Substitutions in a nanobody against a WIF domain-containing protein

The target was a WIF domain-containing protein from Verrucomicrobiota, possibly a single domain of it: MSASLQQLLTEQPPNASGVHEAVARHSEAIFGEFKGILPLLLGKREKGPFINLTLPNTVTESSEALLQTIADLIWVYDLRLISFVSAIRMQDDVTGETSMQALLITADKTHAFFQLPWKLEFDENSDISKFERSTASSDIIPREIWSQLFASKVTPDTRTISYDRLIERFGDAELLPQP

The starting nanobody was: QVQLVESGGGLVQAGGSLRLSCAVSGRSFSDLSFGWFRQAPGKEREFVATILSFRGWTLYADSVKGRFTISRDTAKNMVFLQMNSLKIEDTALYYCAVLNSDYIFQADSVSAYAYWGQGTQVTVSS

Computed backbone of the complex, before any changes:
Amino acid sequence: MSASLQQLLTEQPPNASGVHEAVARHSEAIFGEFKGILPLLLGKREKGPFINLTLPNTVTESSEALLQTIADLIWVYDLRLISFVSAIRMQDDVTGETSMQALLITADKTHAFFQLPWKLEFDENSDISKFERSTASSDIIPREIWSQLFASKVTPDTRTISYDRLIERFGDAELLPQP
Amino acid sequence: QVQLVESGGGLVQAGGSLRLSCAVSGRSFSDLSFGWFRQAPGKEREFVATILSFRGWTLYADSVKGRFTISRDTAKNMVFLQMNSLKIEDTALYYCAVLNSDYIFQADSVSAYAYWGQGTQVTVSS
């Protein structure tokens, strides 16, 4: 790892905006060293270590799979906050053209919601040559999706199904001590 | 191949209520997510509400939150939009549409939807 996510979390306030900034800086450090985007999800529980998962292409290339995975994590671990980085497939309202949007979302149970899009440029080999924070003012993804993730009541059966799905895809999650 | 037919539009006084219906045929209803959009004369089509197949979650435009309710009846293959406390600004042609599951995170965008109905007119008078 180029910059430790745990160290970056320690350097920030222990709240949603601090987690957001720590994950943003981690992603930017990864780009600086490896010229790539590391899709990940960081989850904060009421107590205990953070849950940290690298997201595979089978999840990040499908909006359904990504939504289901985020939901499963929140419900199984009773997460109070999530922060995730991914390149998400988007379609232009006018042209119908498909593109990839690198995006960080941080949301919690108290309705905190932070969104950081990165502006990407690609070179002649389709490698990322620029990875810079965007100043776009409007939400790219509806914030209501995230509030419903945290507001959902989870039955024992639903939790079991979610757990089985997570274990099949990921096995054990990485644990990071909270600051 | 999905076909959508809206109904229930009409003329209503400000403060009144209407219920729009959308009959859906051609594919498994329970696997689909649906949205309502509206278009006032001279304006672009704008998002009103979505109901996802994912646990029946709903999203609303800020302008209609608390006044409109999207719902569905899987046994009847119907999607509904209950519109209460109607305002003159709600006057528009209302469309139902099917969300393309590849773009769930754009559920409030016209481009995320395929298979549109022909629309039903809602006119709110003072």
């Amino acid at each position: 790892m180029s910059a430790s996510l745990q160290q970056l979390l320690t350097e920030q306030p222990p709240n949603a905006s601090g987690v957001h900034e720590a994950v943003a800086r981690h992603s930017e450090a990864i780009f600086g060293e490896f010229k790539g985007i590391l899709p990940l999800l960081l989850g904060k529980r009421e107590k205990g270590p953070f849950i940290n998962l690298t997201l595979p292409n089978t999840v990040t290339e499908s909006s359904e799979a990504l939504l289901q995975t985020i939901a499963d994590l929140i419900w199984v671990y009773d997460l109070r906050l999530i922060s995730f980085v991914s390149a998400i497939r988007m379609q232009d309202d006018v042209t119908g053209e498909t593109s990839m949007q690198a995006l960080l979302i941080t949301a919690d149970k108290t309705h905190a919601f932070f969104q950081l899009p990165w502006k990407l440029e690609f070179d002649e080999n389709s490698d990322i040559s620029k990875f810079e924070r965007s100043t776009a003012s409007s939400d790219i993804i509806p914030r209501e999706i995230w509030s419903q993730l945290f507001a959902s009541k989870v039955t024992p059966d639903t939790r079991t199904i979610s757990y089985d799905r997570l274990i099949e895809r990921f096995g054990d999650a990485e644990l990071l001590p909270q600051p | 191949q999905v076909q959508l037919v809206e109904s229930g539009g009409g003329l209503v006084q400000a403060g009144g209520s209407l219920r729009l219906s959308c009959a859906v045929s051609g594919r498994s209803f329970s696997d689909l997510s649906f949205g309502w959009f509206r278009q006032a004369p001279g304006k672009e089509r704008e998002f009103v509400a979505t109901i996802l197949s994912f646990r029946g979650w709903t999203l609303y435009a800020d302008s209609v939150k608390g006044r409109f309710t999207i719902s569905r009846d899987t046994a009847k293959n119907m999607v509904f939009l209950q519109m209460n406390s109607l305002k003159i600004e709600d006057t528009a042609l209302y469309y139902c549409a099917v969300l393309n599951s590849d773009y769930i995170f754009q559920a409030d965008s016209v481009s995320a939807y395929a298979y549109w109905g022909q629309g039903t007119q809602v006119t709110v008078s003072s």

Each chain is numbered sequentially, without antibody-specific numbering. The site combined a helical surface of the target, including Leu67, Trp75 and Pro142 to Leu149, with a strand around Met90 and the loop residue Asp93. The nanobody's CDR2 lay against the helices, while CDR3 reached both helices and strand.

All structures and binding effects here were computed, and none was measured. Each candidate was compared with the parent sequence, meaning the best design up to that point.

1. The first candidate had aspartate in place of Tyr103, a CDR3 residue that lay along the target's Arg89, Met90 and Gln91 and hydrogen-bonded to Thr98. It ranked far lower. No reliable binding arrangement emerged, perhaps because a short, charged side chain could not cover the strand as a ring did.

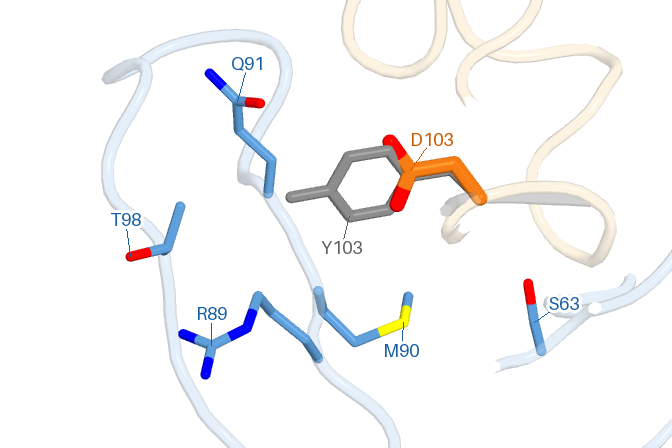
Aspartate (orange) in place of Tyr103 (gray), with target residues in blue, including Arg89, Met90, Gln91 and Thr98. Dashes in these pictures mark polar contacts in a single prediction; the text goes by what most predictions agree on, which may be fewer bonds.

2. Methionine went in place of Gln106 in CDR3, which touched the target's Met90 and hydrogen-bonded to the backbone of Gln91. This was predicted to impair binding severely. The modelled complex was uncertain, but methionine lacks an amide to donate that bond, which may have mattered.

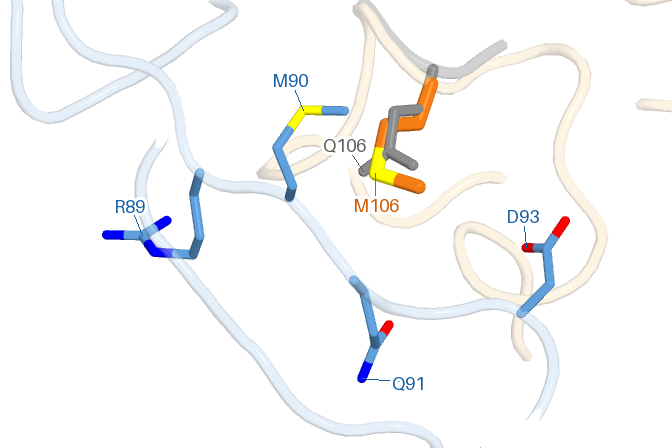
Methionine in place of Gln106, with target Arg89, Met90, Gln91 and Asp93.

3. This candidate combined glycine in place of Arg55 in CDR2 with serine in place of Asp102 in CDR3. The arginine had rested on the target's Trp75 and bonded to the Lys153 backbone, while the aspartate's backbone bonded to Ser63. The pair underperformed badly in silico. Ser102 kept the backbone bond, but Gly55 made no lasting contact. Losing the arginine was a plausible cause, though the substitutions were not separated.

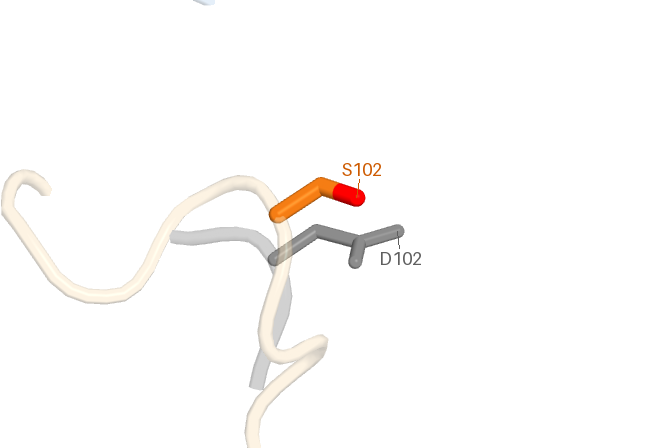
Serine in place of Asp102, with no target residue near enough to be drawn.

4. Next came tyrosine in place of Phe105, whose ring sat in CDR3 among the target's Ser63, Leu66, Leu67, Ile141, Ile145 and Trp146. Predicted binding was greatly diminished. The nanobody could not be placed with confidence. This largely hydrophobic pocket probably had little room for an added hydroxyl, or no good partner for it.

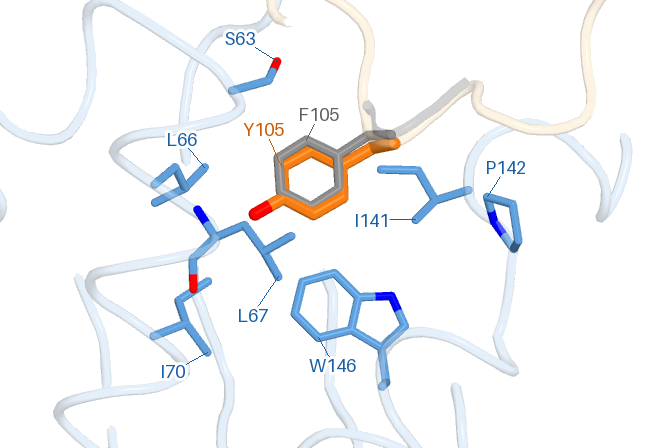
Tyrosine in place of Phe105, with target residues including Leu66, Leu67, Ile141 and Trp146.

5. Leu59 in CDR2 leaned on the target's Pro142, Glu144 and Ile145. With glycine in place of it, the candidate ranked lower. Gly59 only grazed Pro142 and Glu144. The nanobody's Phe47 and Leu52 picked up Pro142 and Ile145, and its Asp102 formed a salt bridge with Arg89, but these apparently did not make up for the leucine.

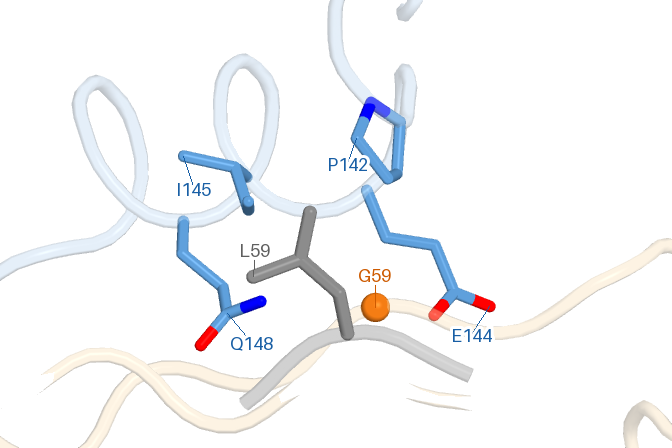
Glycine in place of Leu59, with target Pro142, Glu144, Ile145 and Gln148.

6. Threonine in place of Ser28, a CDR1 residue without steady target contact, came with valine in place of Ile104, a CDR3 residue touching the target's Ser63, Glu64 and Leu67. The ranking was essentially unchanged. Thr28 stayed out of the interface, while Val104 lost Leu67, kept Glu64 and made a backbone bond to Ser63. A smaller branched side chain seemed tolerable, but the parent sequence was kept.

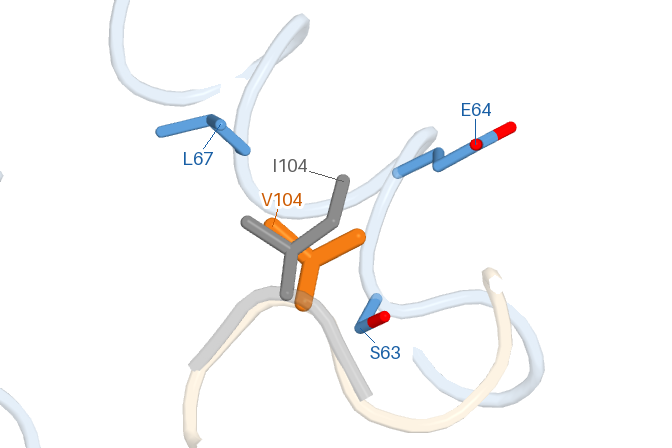
Valine in place of Ile104, with target Ser63, Glu64 and Leu67.

7. Asparagine was put in place of Ser111 in CDR3, which hydrogen-bonded to the target's Gln91 backbone and, through both side chain and backbone, to Asp93. The substitution was predicted to impair binding. Asn111 still touched both residues but bonded to the backbones of Asp92 and Asp93 instead. The compact hydroxyl probably suited this loop better.

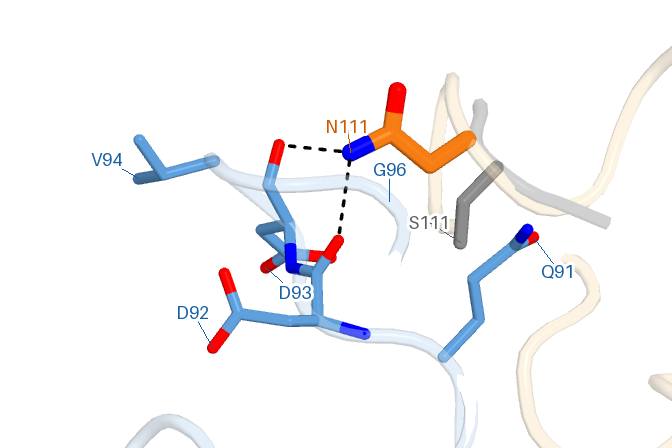
Asparagine in place of Ser111, with target residues including Gln91, Asp92 and Asp93.

8. Threonine went in place of Tyr103, the ring covering the target's Arg89 to Gln91 and bonding to Thr98. This candidate ranked far lower. Thr103 merely brushed Ser63 and Gln91, suggesting that a hydroxyl on a short side chain could not stand in for the ring's broad surface.

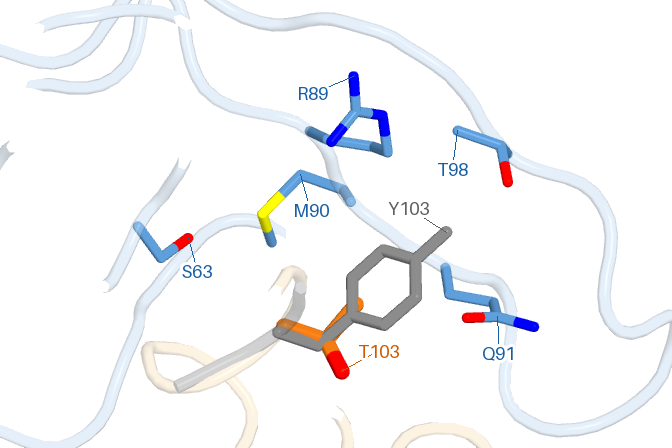
Threonine in place of Tyr103, with target Ser63, Arg89, Met90, Gln91 and Thr98.

9. At the same position over the target's strand, phenylalanine in place of Tyr103 was paired with aspartate in place of Ala114, a CDR3 residue with no steady contact. The candidate outperformed the parent sequence in silico and replaced it. Phe103 still covered Arg89 to Gln91 without the Thr98 bond, so the ring seemed to matter more than the hydroxyl. Asp114 stayed clear of the target, and the nanobody's Asp102 gained a salt bridge with Arg89. Neither substitution could be credited alone.

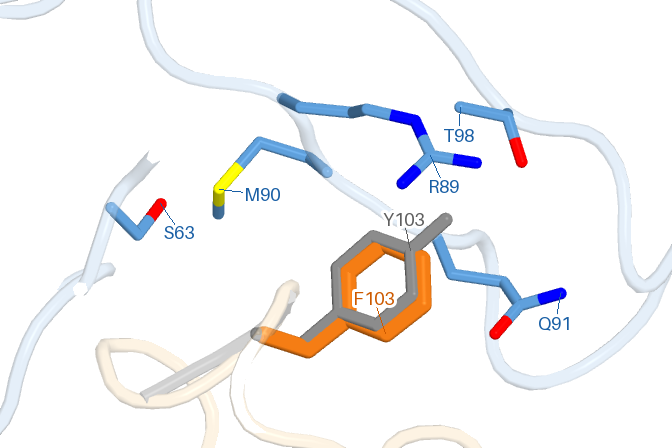
Phenylalanine in place of Tyr103, with target Ser63, Arg89, Met90, Gln91 and Thr98.

10. Glutamine was tried in place of Leu59, which now touched the target's Pro142 and Ile145. It was predicted to diminish binding. Gln59 reached Pro142 and Glu144 but not Ile145, and the nanobody's Phe54 and Arg55 lost contact with Trp75. Together with the glycine result, this suggested a preference for nonpolar bulk here.

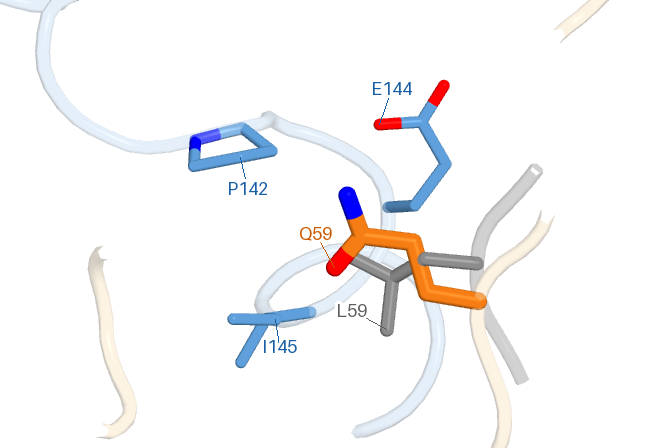
Glutamine in place of Leu59, with target Pro142, Glu144 and Ile145.

11. Trp57 in CDR2 lay against the target's Gln148 and Leu149. Phenylalanine in place of it was predicted to boost binding greatly, and this candidate became the parent sequence. Phe57 kept the same partners, while the nanobody's Phe54 gained Leu149 and its Leu59 lost Ile145. The smaller ring may have let CDR2 settle better, though these modest shifts did not explain the size of the gain.

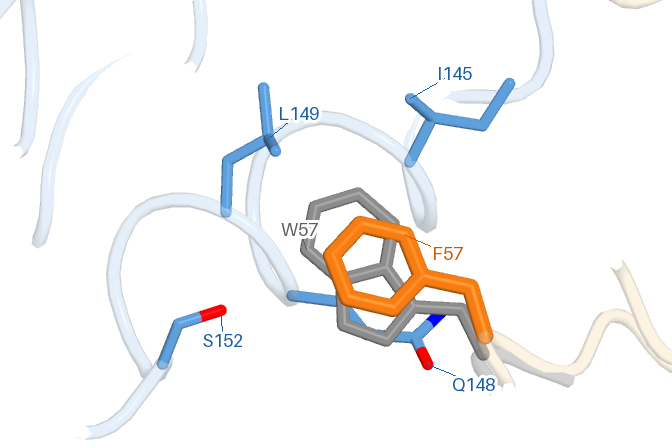
Phenylalanine in place of Trp57, with target Ile145, Gln148, Leu149 and Ser152.

12. Asparagine in place of Gln106 shortened the side chain that touched the target's Met90 and bonded to the Gln91 backbone. The candidate underperformed in silico. Asn106 kept Met90 but lost the bond. Since methionine had also fared poorly, the position seemed to need both an amide and the length to deliver it.

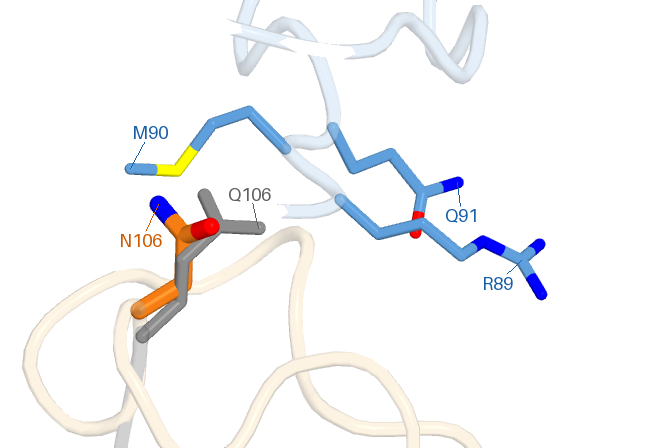
Asparagine in place of Gln106, with target Arg89, Met90 and Gln91.

13. Arginine in place of Ser101, a CDR3 residue hydrogen-bonded to the target's Glu64, accompanied aspartate in place of Ser111, which bonded to Gln91 and Asp93. Together they ranked lower. Arg101 formed a salt bridge with Glu64, but Asp111 lost the serine's bonds and put a negative charge beside Asp93. That repulsion may have outweighed any benefit from the arginine.

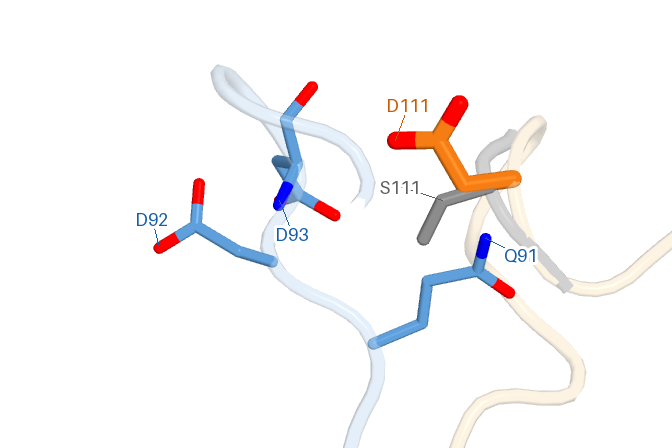
Aspartate in place of Ser111, with target Gln91, Asp92 and Asp93.

14. This candidate had glycine in place of Phe57, which covered the target's Gln148 and Leu149, and asparagine in place of Phe105, which filled the pocket. Binding was predicted to be severely impaired. Gly57 scarcely reached Gln148, and CDR2 lost both Trp75 and the backbone bond from its Thr58 to Gln148. Asn105 bonded to the target's Ser63 and Trp146 but gave up Leu66, Leu67 and Ile88. Either loss of hydrophobic surface could have been responsible.

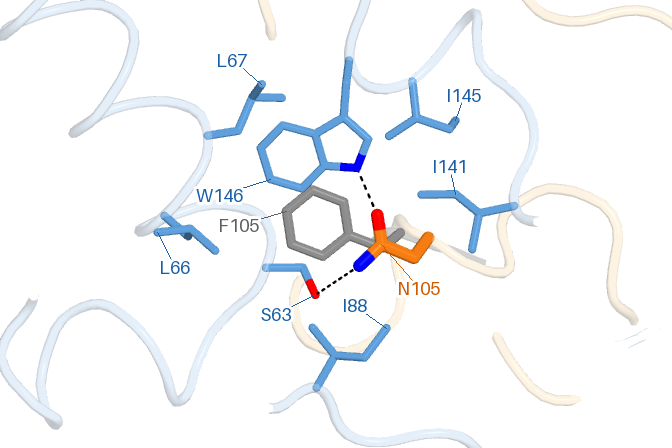
Asparagine in place of Phe105, with target residues including Ser63, Leu67, Ile141 and Trp146.

15. Tyrosine went in place of Asp102, salt-bridged to the target's Arg89, and lysine in place of Ser111, bonded to Gln91 and Asp93. The result ranked far lower. Tyr102 lay against Glu61 and Ser62 and made a backbone bond to Ser63. Lys111 touched Asp93 without forming a salt bridge or keeping the serine's bonds. Both lost polar interactions may have contributed.

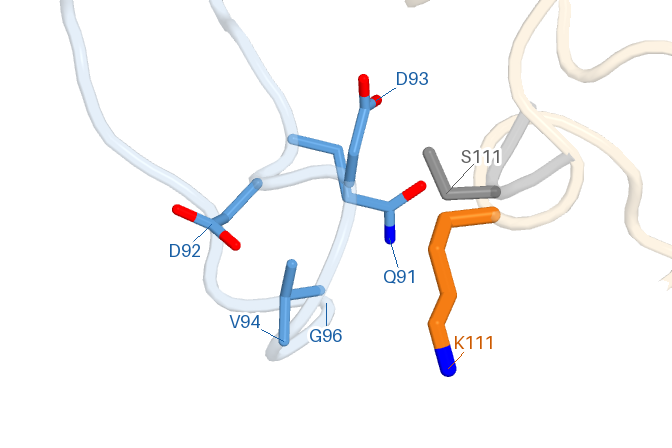
Lysine in place of Ser111, with target residues including Gln91, Asp93 and Gly96.

16. Leucine was put in place of Phe105, in the pocket lined by the target's Ser63, Leu66, Leu67, Ile88, Ile141 and Trp146. Predicted binding stayed about level, and the parent sequence remained. Leu105 kept every partner except Leu66, implying that the pocket favored a nonpolar side chain but did not require an aromatic one.

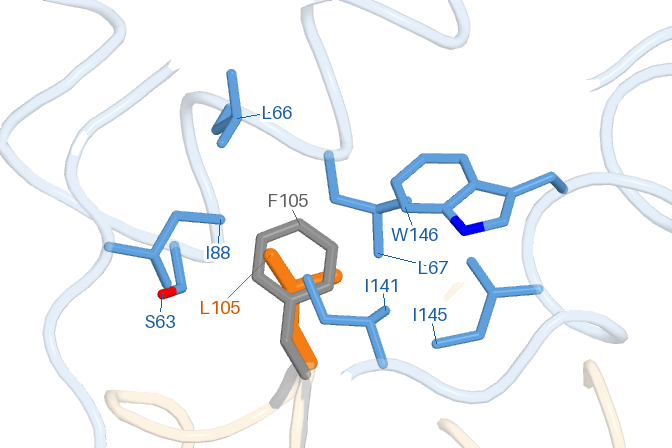
Leucine in place of Phe105, with target residues including Leu66, Leu67, Ile88, Ile141 and Trp146.

17. Alanine in place of Arg55 trimmed the side chain that rested on the target's Trp75 and bonded to the Lys153 backbone. It was predicted to diminish binding. Ala55 made no lasting contact. Made alone, this substitution supported the idea that the arginine's reach and hydrogen bonding were useful.

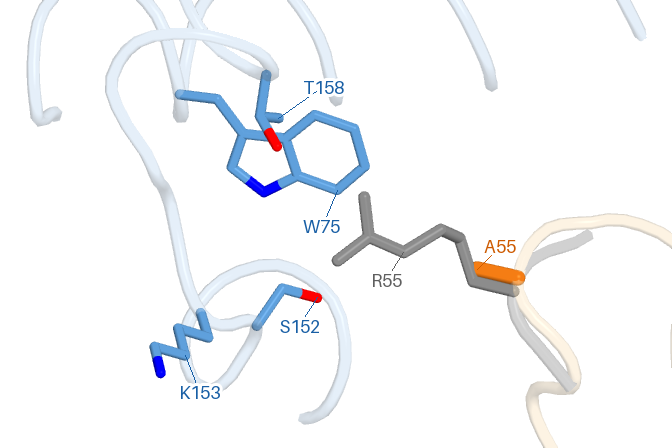
Alanine in place of Arg55, with target Trp75, Ser152, Lys153 and Thr158.

18. Serine in place of Phe57, the ring on the target's Gln148 and Leu149, came with glutamate in place of Asp102, the partner of its Arg89. The candidate underperformed by a wide margin in silico. Glu102 preserved the salt bridge, whereas Ser57 only skimmed the helix. As with glycine there, CDR2 lost Trp75 and the Thr58 bond. The missing ring was the likelier cause, though it was not tested alone.

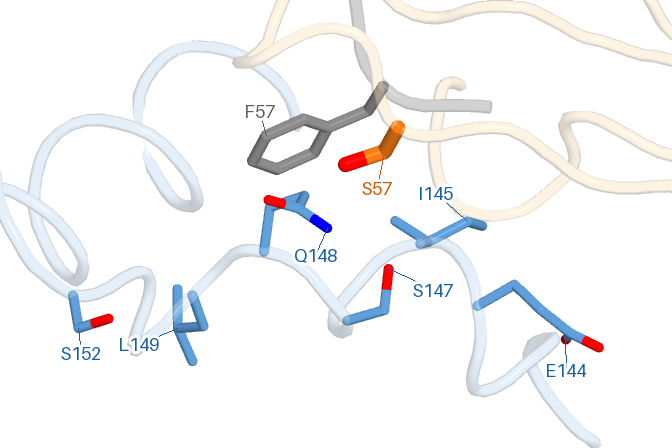
Serine in place of Phe57, with target residues including Glu144, Ile145, Gln148 and Leu149.

The best design was candidate 11, with phenylalanine in place of both Trp57 and Tyr103 and aspartate in place of Ala114. It ranked far higher than the start and had a confidently predicted interface.

Its sequence was: QVQLVESGGGLVQAGGSLRLSCAVSGRSFSDLSFGWFRQAPGKEREFVATILSFRGFTLYADSVKGRFTISRDTAKNMVFLQMNSLKIEDTALYYCAVLNSDFIFQADSVSAYDYWGQGTQVTVSS

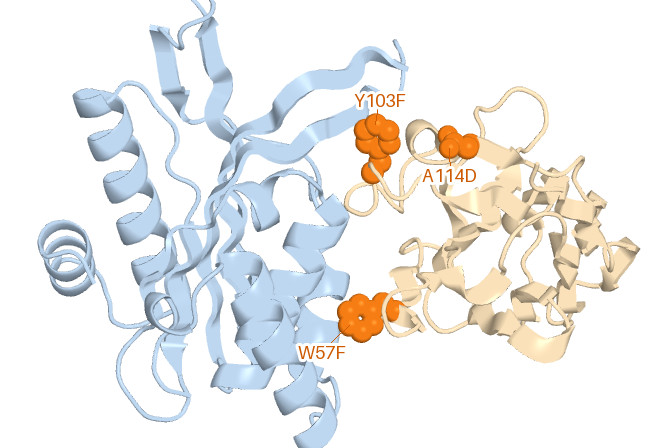
The final complex, with the target in pale blue, the nanobody in pale orange and side chains that differ from the start as orange spheres.

What the predictions favored for this target was nonpolar cover bordered by well-placed hydrogen bonds. In CDR3, that meant an aromatic ring at 103 over the target's strand and phenylalanine or leucine at 105 in the pocket. In CDR2, it meant phenylalanine rather than tryptophan at 57 and leucine at 59, alongside Phe54, which spanned the target's Leu67, Trp75 and Leu149 but was never varied.

The favored polar residues were Arg55, reaching the target's Trp75 and Lys153, Gln106, reaching the Gln91 backbone, and the small Ser111 beside Asp93. An acidic residue at 102 could pair with the target's Arg89, though its value was never isolated. The predictions argued against polar groups at 105, short side chains at 55 and 103, glycine or glutamine at 59, and probably small residues at 57. They also disfavored shortening Gln106 or removing its amide, and putting larger or charged residues at 111.